# Fitting a nanobody to a bacterial PC4 family protein

How does a binder grip a surface where greasy side chains sit among charges and exposed backbone? Our target, a transcriptional coactivator p15/PC4 family protein from Asticcacaulis, poses that problem with a patch of strands and loops. Covering hydrophobic groups pays, but any polar group buried along the way needs a partner.

Every structure and binding outcome here is a prediction, with no measured affinity behind it.

Target sequence (possibly a single domain): MSDLPLPIGHVTKNATEEIRVALQEYKGLKLADIRVYGRFSAAKTFAPTAKGISFNPALLPELITLLQAAEAEARKRGLMGGGDA

Starting nanobody: QVQLQESGGGLVQAGGSLRLSCTTSGLTFDKYILSWFRQAPGEEREFVGAILDFPSFSDYADSVKGRFTISRDNAKNTFYLQMNSLKTEDTAVYYCAAIKYSRYRAGEEPDYWGQGTQVTVSS

Folding the sequences together gives this model.
Amino acid sequence: MSDLPLPIGHVTKNATEEIRVALQEYKGLKLADIRVYGRFSAAKTFAPTAKGISFNPALLPELITLLQAAEAEARKRGLMGGGDA
Amino acid sequence: QVQLQESGGGLVQAGGSLRLSCTTSGLTFDKYILSWFRQAPGEEREFVGAILDFPSFSDYADSVKGRFTISRDNAKNTFYLQMNSLKTEDTAVYYCAAIKYSRYRAGEEPDYWGQGTQVTVSS
Repeated sequence: MSDLPLPIGHVTKNATEEIRVALQEYKGLKLADIRVYGRFSAAKTFAPTAKGISFNPALLPELITLLQAAEAEARKRGLMGGGDA
Repeated sequence: QVQLQESGGGLVQAGGSLRLSCTTSGLTFDKYILSWFRQAPGEEREFVGAILDFPSFSDYADSVKGRFTISRDNAKNTFYLQMNSLKTEDTAVYYCAAIKYSRYRAGEEPDYWGQGTQVTVSS
């Protein structure tokens, strides 16, 4: 129940990078973390990079709403994935 | 200036355990990905494992998962590689290494390296 860090999932960004979503704990703070993980050296391990944000998990509902709005606008403008509308 | 020095290598029988130390100066542990690599004769240096304080991260090469563990002691500016259930295939020079988290990008090599310590696992 209180097992942090808790990985939620990831999305492939490119051949060497993932976007990972996780719940984290840092100095007693419970955080949501969205972050680019990159292939570490030549290993198959992906390590966190500095490209990311950590924030109060209470902000997730508002962030989800904004991401849904961004998706809708991207579809309307024809921006969703390599020439696919 | 950042310096890393390994110690604790030696000869050990297969099935045994050994703990390597990496004594550091000039770095703040929570700002660095702390890692171990190894190189057997005639082979390329290979990843063993790495940890980061935040975001919380640890991972290991498949060949050592469940047998090797990285830990740290911030007060002593030292991090460790605990090696259990050693095999002859673990014979190598072991290097500790670090890269500042804020500078890390996919595919980069660690910025700072120790000199290496020999581990020899006899059958």

Numbering runs sequentially along each chain rather than following an antibody scheme. A script picks the mutations, always in the nanobody, and each candidate is built on and compared with the current lead, initially the starting design.

Candidate 1 combines D30P, A50K and Y104N. Binder D30 and A50 graze target Y26 and F40, respectively. Y104, in CDR3, hydrogen-bonds to the target backbone at G38, R39 and F40 and packs against F40, A47, P48 and T49. Computed binding goes down, and no reliable pose emerges. Asparagine may be too small to replace the ring, though the other mutations could contribute.

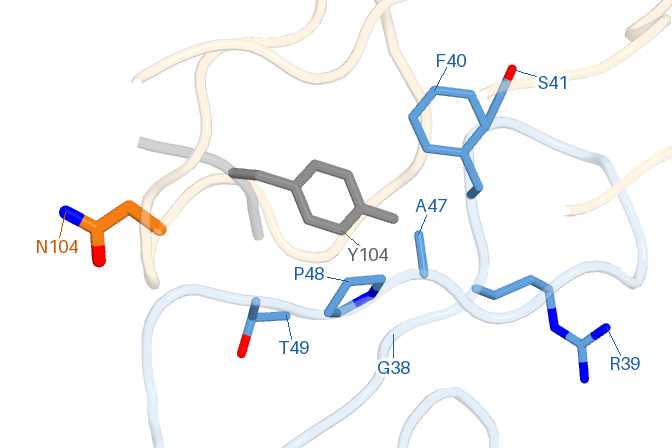
Y104N overlaid on the lead's pose near target G38, F40 and P48, with the old side chain gray, the new one orange and target residues blue. Throughout, dashed lines are the polar contacts of just the one model drawn; the description keeps to bonds found in a majority of the models.

Candidate 2 pairs F57L with Y101R. F57, in CDR2, rests on target F46, A47 and P48. Y101, in CDR3, hydrogen-bonds to target R35 and the T49 backbone while covering P48, T49 and A50. The modelled interface deteriorates, leaving the binding mode uncertain. Losing both rings around target P48 and bringing a positive charge near R35 are plausible costs.

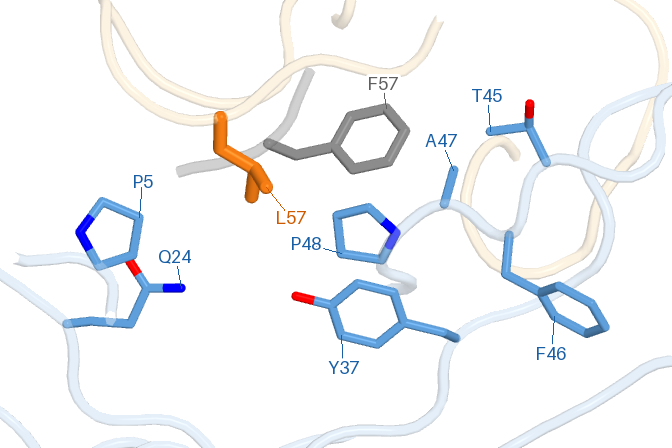
F57L overlaid on the lead's pose near target F46, A47 and P48.

Candidate 3 carries P55S and Y104M. CDR2's P55 lies against target R35 and P48, while Y104 spans the patch between target G38 and T49. The pair is expected to reduce affinity and yields no dependable pose. Methionine is hydrophobic but lacks a flat face, and serine may loosen CDR2.

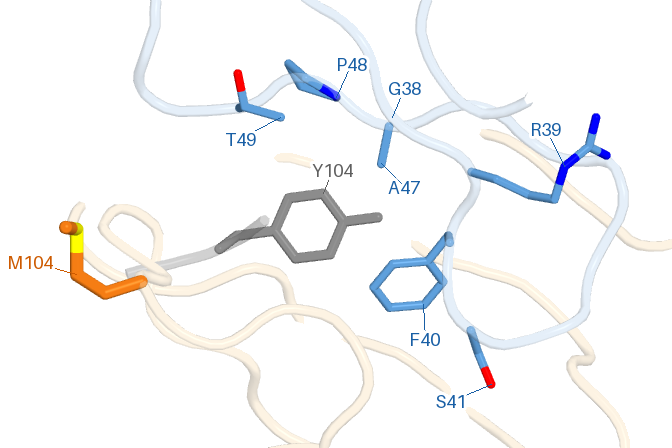
Y104M overlaid on the lead's pose near target F40, P48 and T49.

Candidate 4 makes Y104F and E109K in CDR3. Y104 hydrogen-bonds to the target backbone, and E109 to target S41. Computed binding goes up sharply, and this becomes the current lead. F104 gives up those bonds but packs against target G38, F40, A47, P48 and T49, while K109 only brushes S41. The ring seems to matter more than its hydroxyl, although the gain cannot be divided between the mutations.

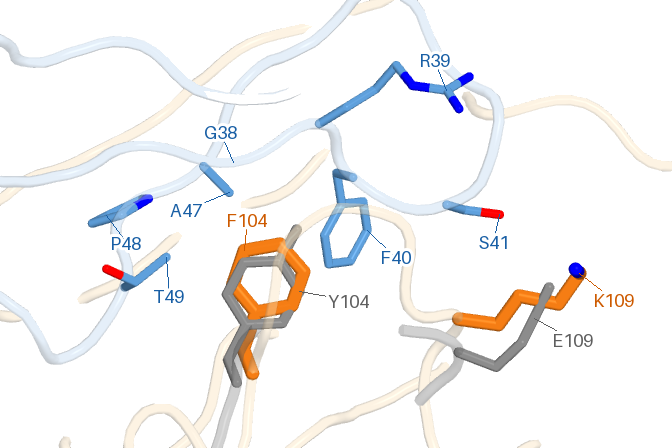
Y104F and E109K beside target G38, F40, S41 and P48.

Candidate 5 introduces S56G, F104G and A106S. S56 touches target P5 and makes a backbone hydrogen bond to Q24, F104 fills the patch beside target F40, and A106 meets target T16, E17 and G38. The modelled interface deteriorates badly, with no trustworthy pose. The glycines probably leave a cavity and make both loops floppier.

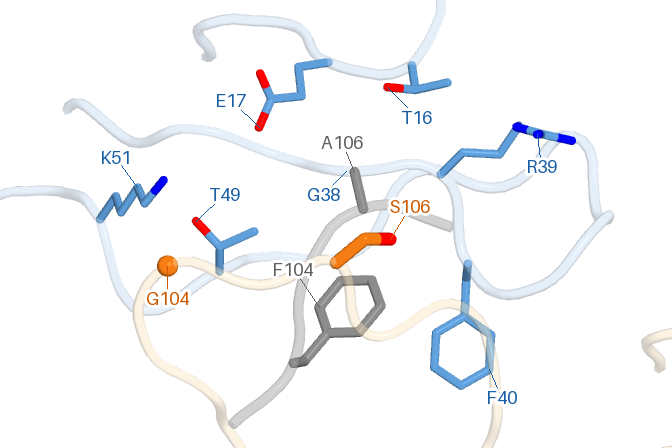
F104G and A106S overlaid on the lead's pose near target T16, E17, G38 and F40.

Candidate 6 tries F104Y, E108G and K109E. F104 packs beside target F40, E108 pairs backbone to backbone with target S41, and K109 skims that serine. A large drop in computed binding follows, and the pose becomes uncertain. This is simply the starting design plus E108G. Since the start has a defined pose, glycine may leave this stretch too flexible to hold against target S41.

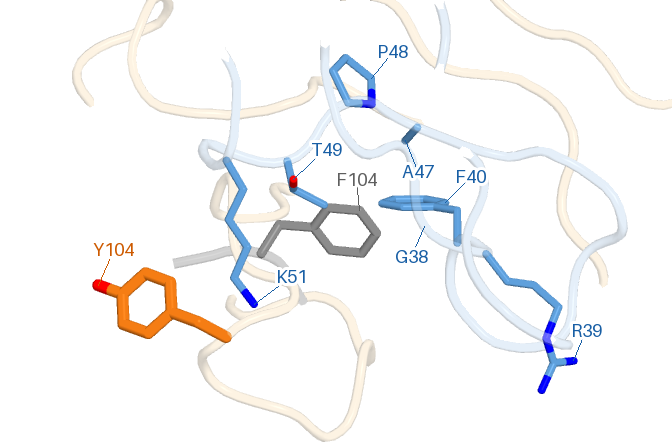
F104Y overlaid on the lead's pose near target G38, F40 and P48.

Candidate 7 brings L52V, D59T and F104L. In CDR2, L52 touches target P48 and D59 hydrogen-bonds to target T45, while F104 reaches from target G38 to T49. These mutations are expected to reduce affinity greatly. V52 still meets P48 and T59 touches T45 without the bond, but L104 retains only T49. Binder S35 and F37 lose target F40, despite new contacts elsewhere with target A42 and Y26. The ring at 104 may help seat the neighboring surface.

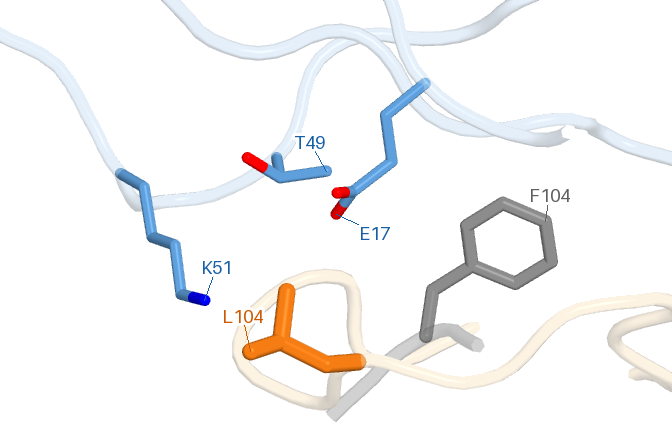
F104L near target E17, T49 and K51, with the old binder overlaid on the new pose.

Candidate 8 has F57L, F104S and R105K. F57 lies along target T45 to P48, F104 covers the adjoining patch, and R105 scarcely reaches target R39. Computed binding goes down steeply, without a convincing pose. Removing the rings that flank target A47 and P48 seems likelier to blame than the conservative lysine swap.

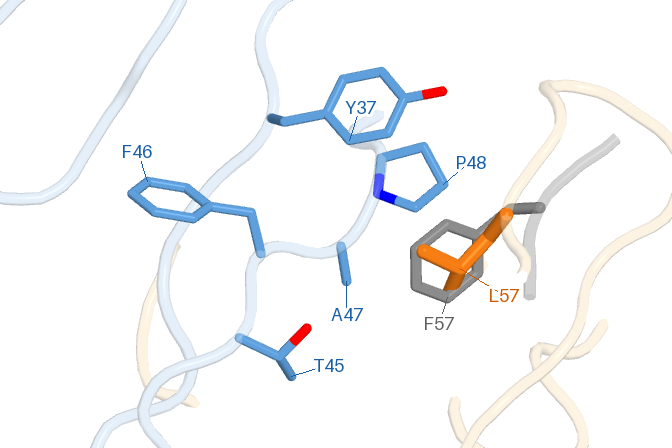
F57L beside target F46, A47 and P48.

Candidate 9 combines S56G, Y101E and E108A. S56 contacts target P5 and Q24, Y101 links target R35 to the P48–A50 stretch, and E108 bonds to the target S41 backbone. The modelled interface deteriorates severely and no clear pose remains. Glutamate could in principle pair with R35, but it is probably a poor cover for the neighboring proline and alanine.

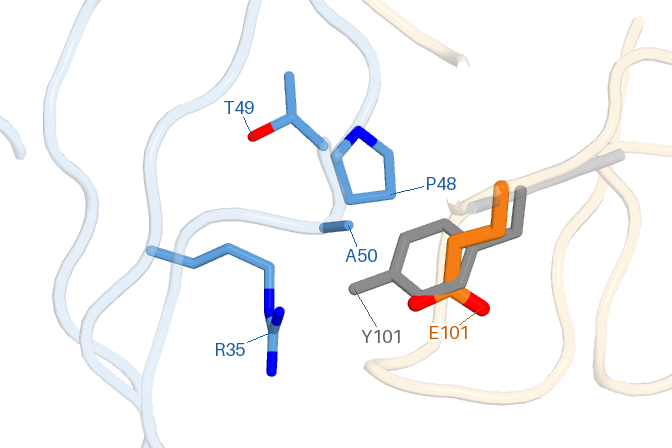
Y101E beside target R35, P48, T49 and A50.

Candidate 10 makes S35Y, F54Q and Y101E. Binder S35, in CDR1, touches target F40, CDR2's F54 sits against target Y26, L31 and S54, and Y101 lies over target P48 to A50. The expected reduction in affinity is large, and the pose is unresolved. Tyrosine may crowd F40, while the other mutations trade aromatic packing for polar groups.

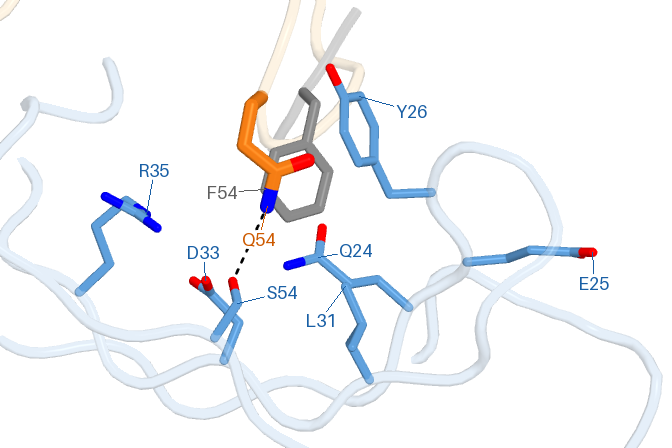
F54Q beside target Y26, L31 and S54.

Candidate 11 reworks CDR2 with F54I, P55A and D59S. The original residues contact target Y26, L31 and S54, target R35 and P48, and target T45, respectively. Computed binding goes down a long way. I54 just grazes Y26, A55 keeps only P48, and S59 still hydrogen-bonds to T45. Binder S56 also loses target P5 and Q24, and F57 loses T45, suggesting that the ring and proline help position the whole loop.

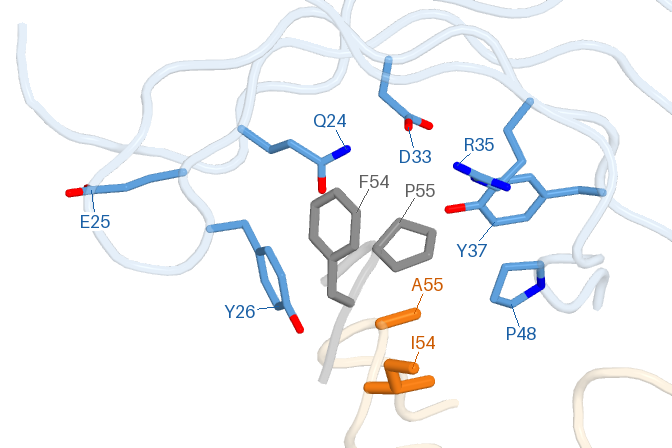
F54I and P55A near target Y26, R35 and P48.

Candidate 12 pairs Y101F with F104K. Y101 hydrogen-bonds to target R35 and T49, and F104 nestles between target F40 and P48. The modelled interface deteriorates markedly. F101 keeps its packing but loses its hydrogen bonds, and K104 hardly reaches T49. Binder S35 and F37 again lose target F40, as in candidate 7, which points toward the missing ring at 104.

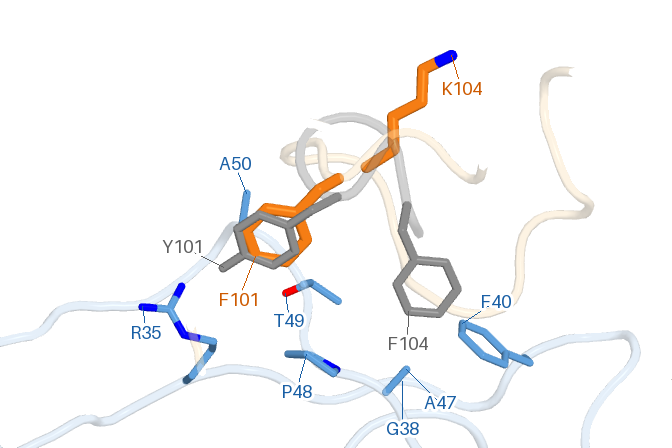
Y101F and F104K near target R35, F40, P48 and T49.

Candidate 13 changes CDR3 through Y101F, K109P and P110K. Y101 contacts target R35 and P48 to A50, K109 brushes target S41, and P110 rests on target F40. The combination is expected to reduce affinity substantially and gives no reliable pose. Shifting the proline may distort the backbone beside S41, so this says little about F101 itself.

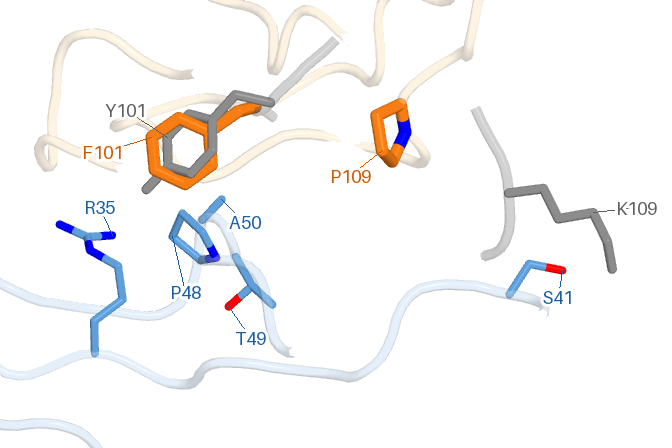
Y101F and K109P near target R35, S41 and P48.

Candidate 14 introduces I99L, Y101L and E108Q, all in CDR3. I99 packs against target F40, Y101 bonds to target R35 and T49, and E108 pairs with the target S41 backbone. The modelled interface improves, making this the current lead. L99 and Q108 preserve their predecessors' contacts, while L101 only packs against target T49 and A50. The tyrosine's hydrogen bonds appear dispensable here, but the contacts do not explain the gain or single out a mutation.

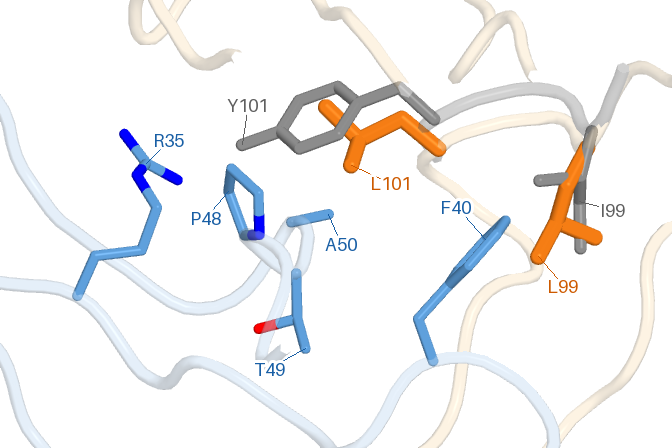
Y101L and I99L near target F40, T49 and A50.

Candidate 15 tries L52F and F57Y. L52 touches target P48, and F57 lines target T45 to P48. Computed binding goes down. F52 still meets P48, Y57 replaces packing on T45 with a hydrogen bond, and binder L101 gains contact with P48. The contacts offer no clear explanation, but an added hydrogen bond evidently guarantees nothing.

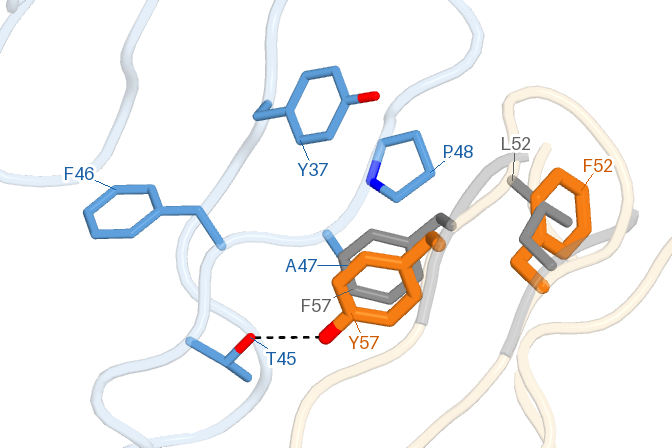
F57Y and L52F beside target T45, F46 and P48.

Candidate 16 carries A50P, L99K and G107F. Binder A50 skims target F40, L99 packs against it, and G107 pairs backbone to backbone with target R39. The modelled interface deteriorates drastically, with no credible pose. Lysine puts charge beside a hydrophobic ring, proline may disturb a strand, and phenylalanine may not fit where glycine does.

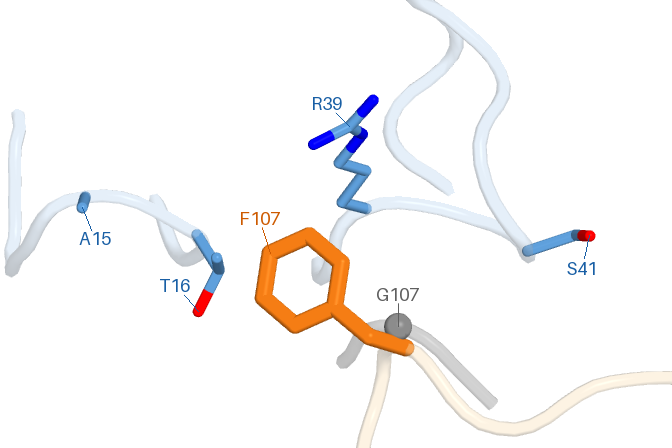
G107F overlaid on the lead's pose near target T16, R39 and S41.

Candidate 17 makes F54L, S56I and F57E. Binder F54 contacts target Q24, Y26, L31 and S54, S56 meets target P5 and Q24, and F57 covers target T45 to P48. A large reduction in affinity is expected, and the pose is again uncertain. CDR2 loses both rings, and glutamate probably suits the largely nonpolar patch poorly.

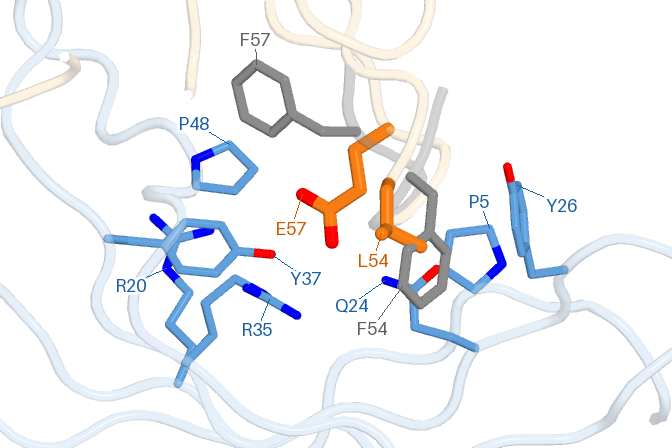
F57E and F54L overlaid on the lead's pose near target Q24, Y26 and P48.

Candidate 18 pairs D30E with D59T. D30 lightly touches target Y26, while D59 packs against and hydrogen-bonds to target T45. Computed binding goes down. E30 has no persistent target contact, T59 keeps both interactions, and binder F57 slips off T45. Branched threonine may nudge that neighbor, though the evidence is thin.

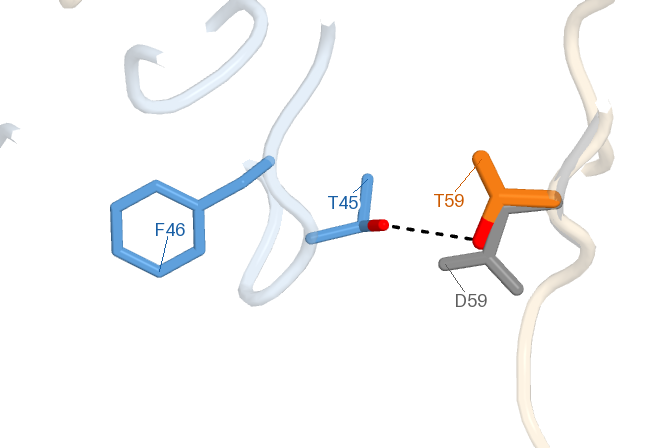
D59T beside target T45 and F46.

Candidate 19 combines A50R, D53L and P55E. Binder A50 and D53 graze target F40 and Y26, respectively, and P55 sits against target R35 and P48. The modelled interface deteriorates greatly, leaving no dependable pose. Arginine may crowd F40, and any attraction between glutamate and R35 may not repay the loss of proline's rigidity.

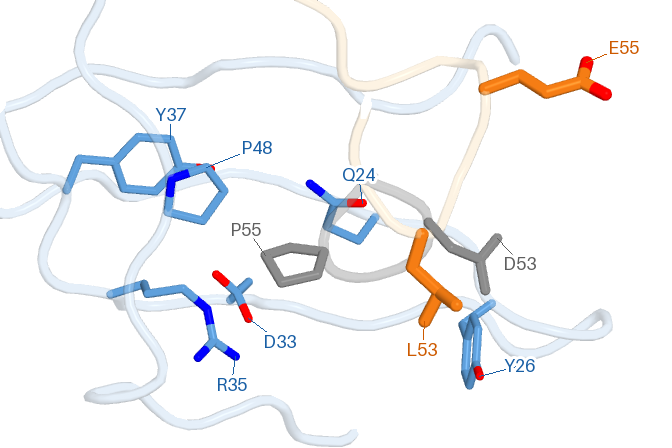
P55E and D53L overlaid on the lead's pose near target Y26, R35 and P48.

The best design overall is candidate 14, carrying I99L, Y101L, Y104F, E108Q and E109K. Its computed binding is far above that of the start, with moderate confidence in the modelled interface.

Final nanobody: QVQLQESGGGLVQAGGSLRLSCTTSGLTFDKYILSWFRQAPGEEREFVGAILDFPSFSDYADSVKGRFTISRDNAKNTFYLQMNSLKTEDTAVYYCAALKLSRFRAGQKPDYWGQGTQVTVSS

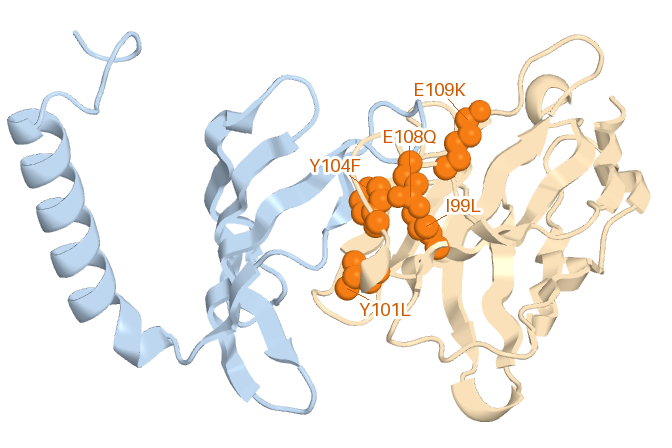
The final complex, with the target pale blue, the binder pale orange and side chains that differ from the start as orange spheres.

What does this target want? Because the mutations come in groups, preferences at single positions remain inferences. The predictions favor hydrophobic cover for target F40 and the A47–P48 stretch. Binder F104 bridges them, and every candidate that removes the ring there fares worse. Binder I33, S35, F37, F47, L99 and P110 complete the surroundings of F40.

In CDR2, the predictions favor F54 against target Y26 and L31, F57 along target T45 to P48, L52 and P55 against P48, and D59 bonded to T45. In CDR3, leucine suffices at 101, while G107 and Q108 pair with the target backbone at R39 and S41, which K109 also touches. They disfavor charges at binder 57, 99, 101 and 104, bulky residues at 35, 50 and 107, and glycine or proline swaps that could reshape the contact loops.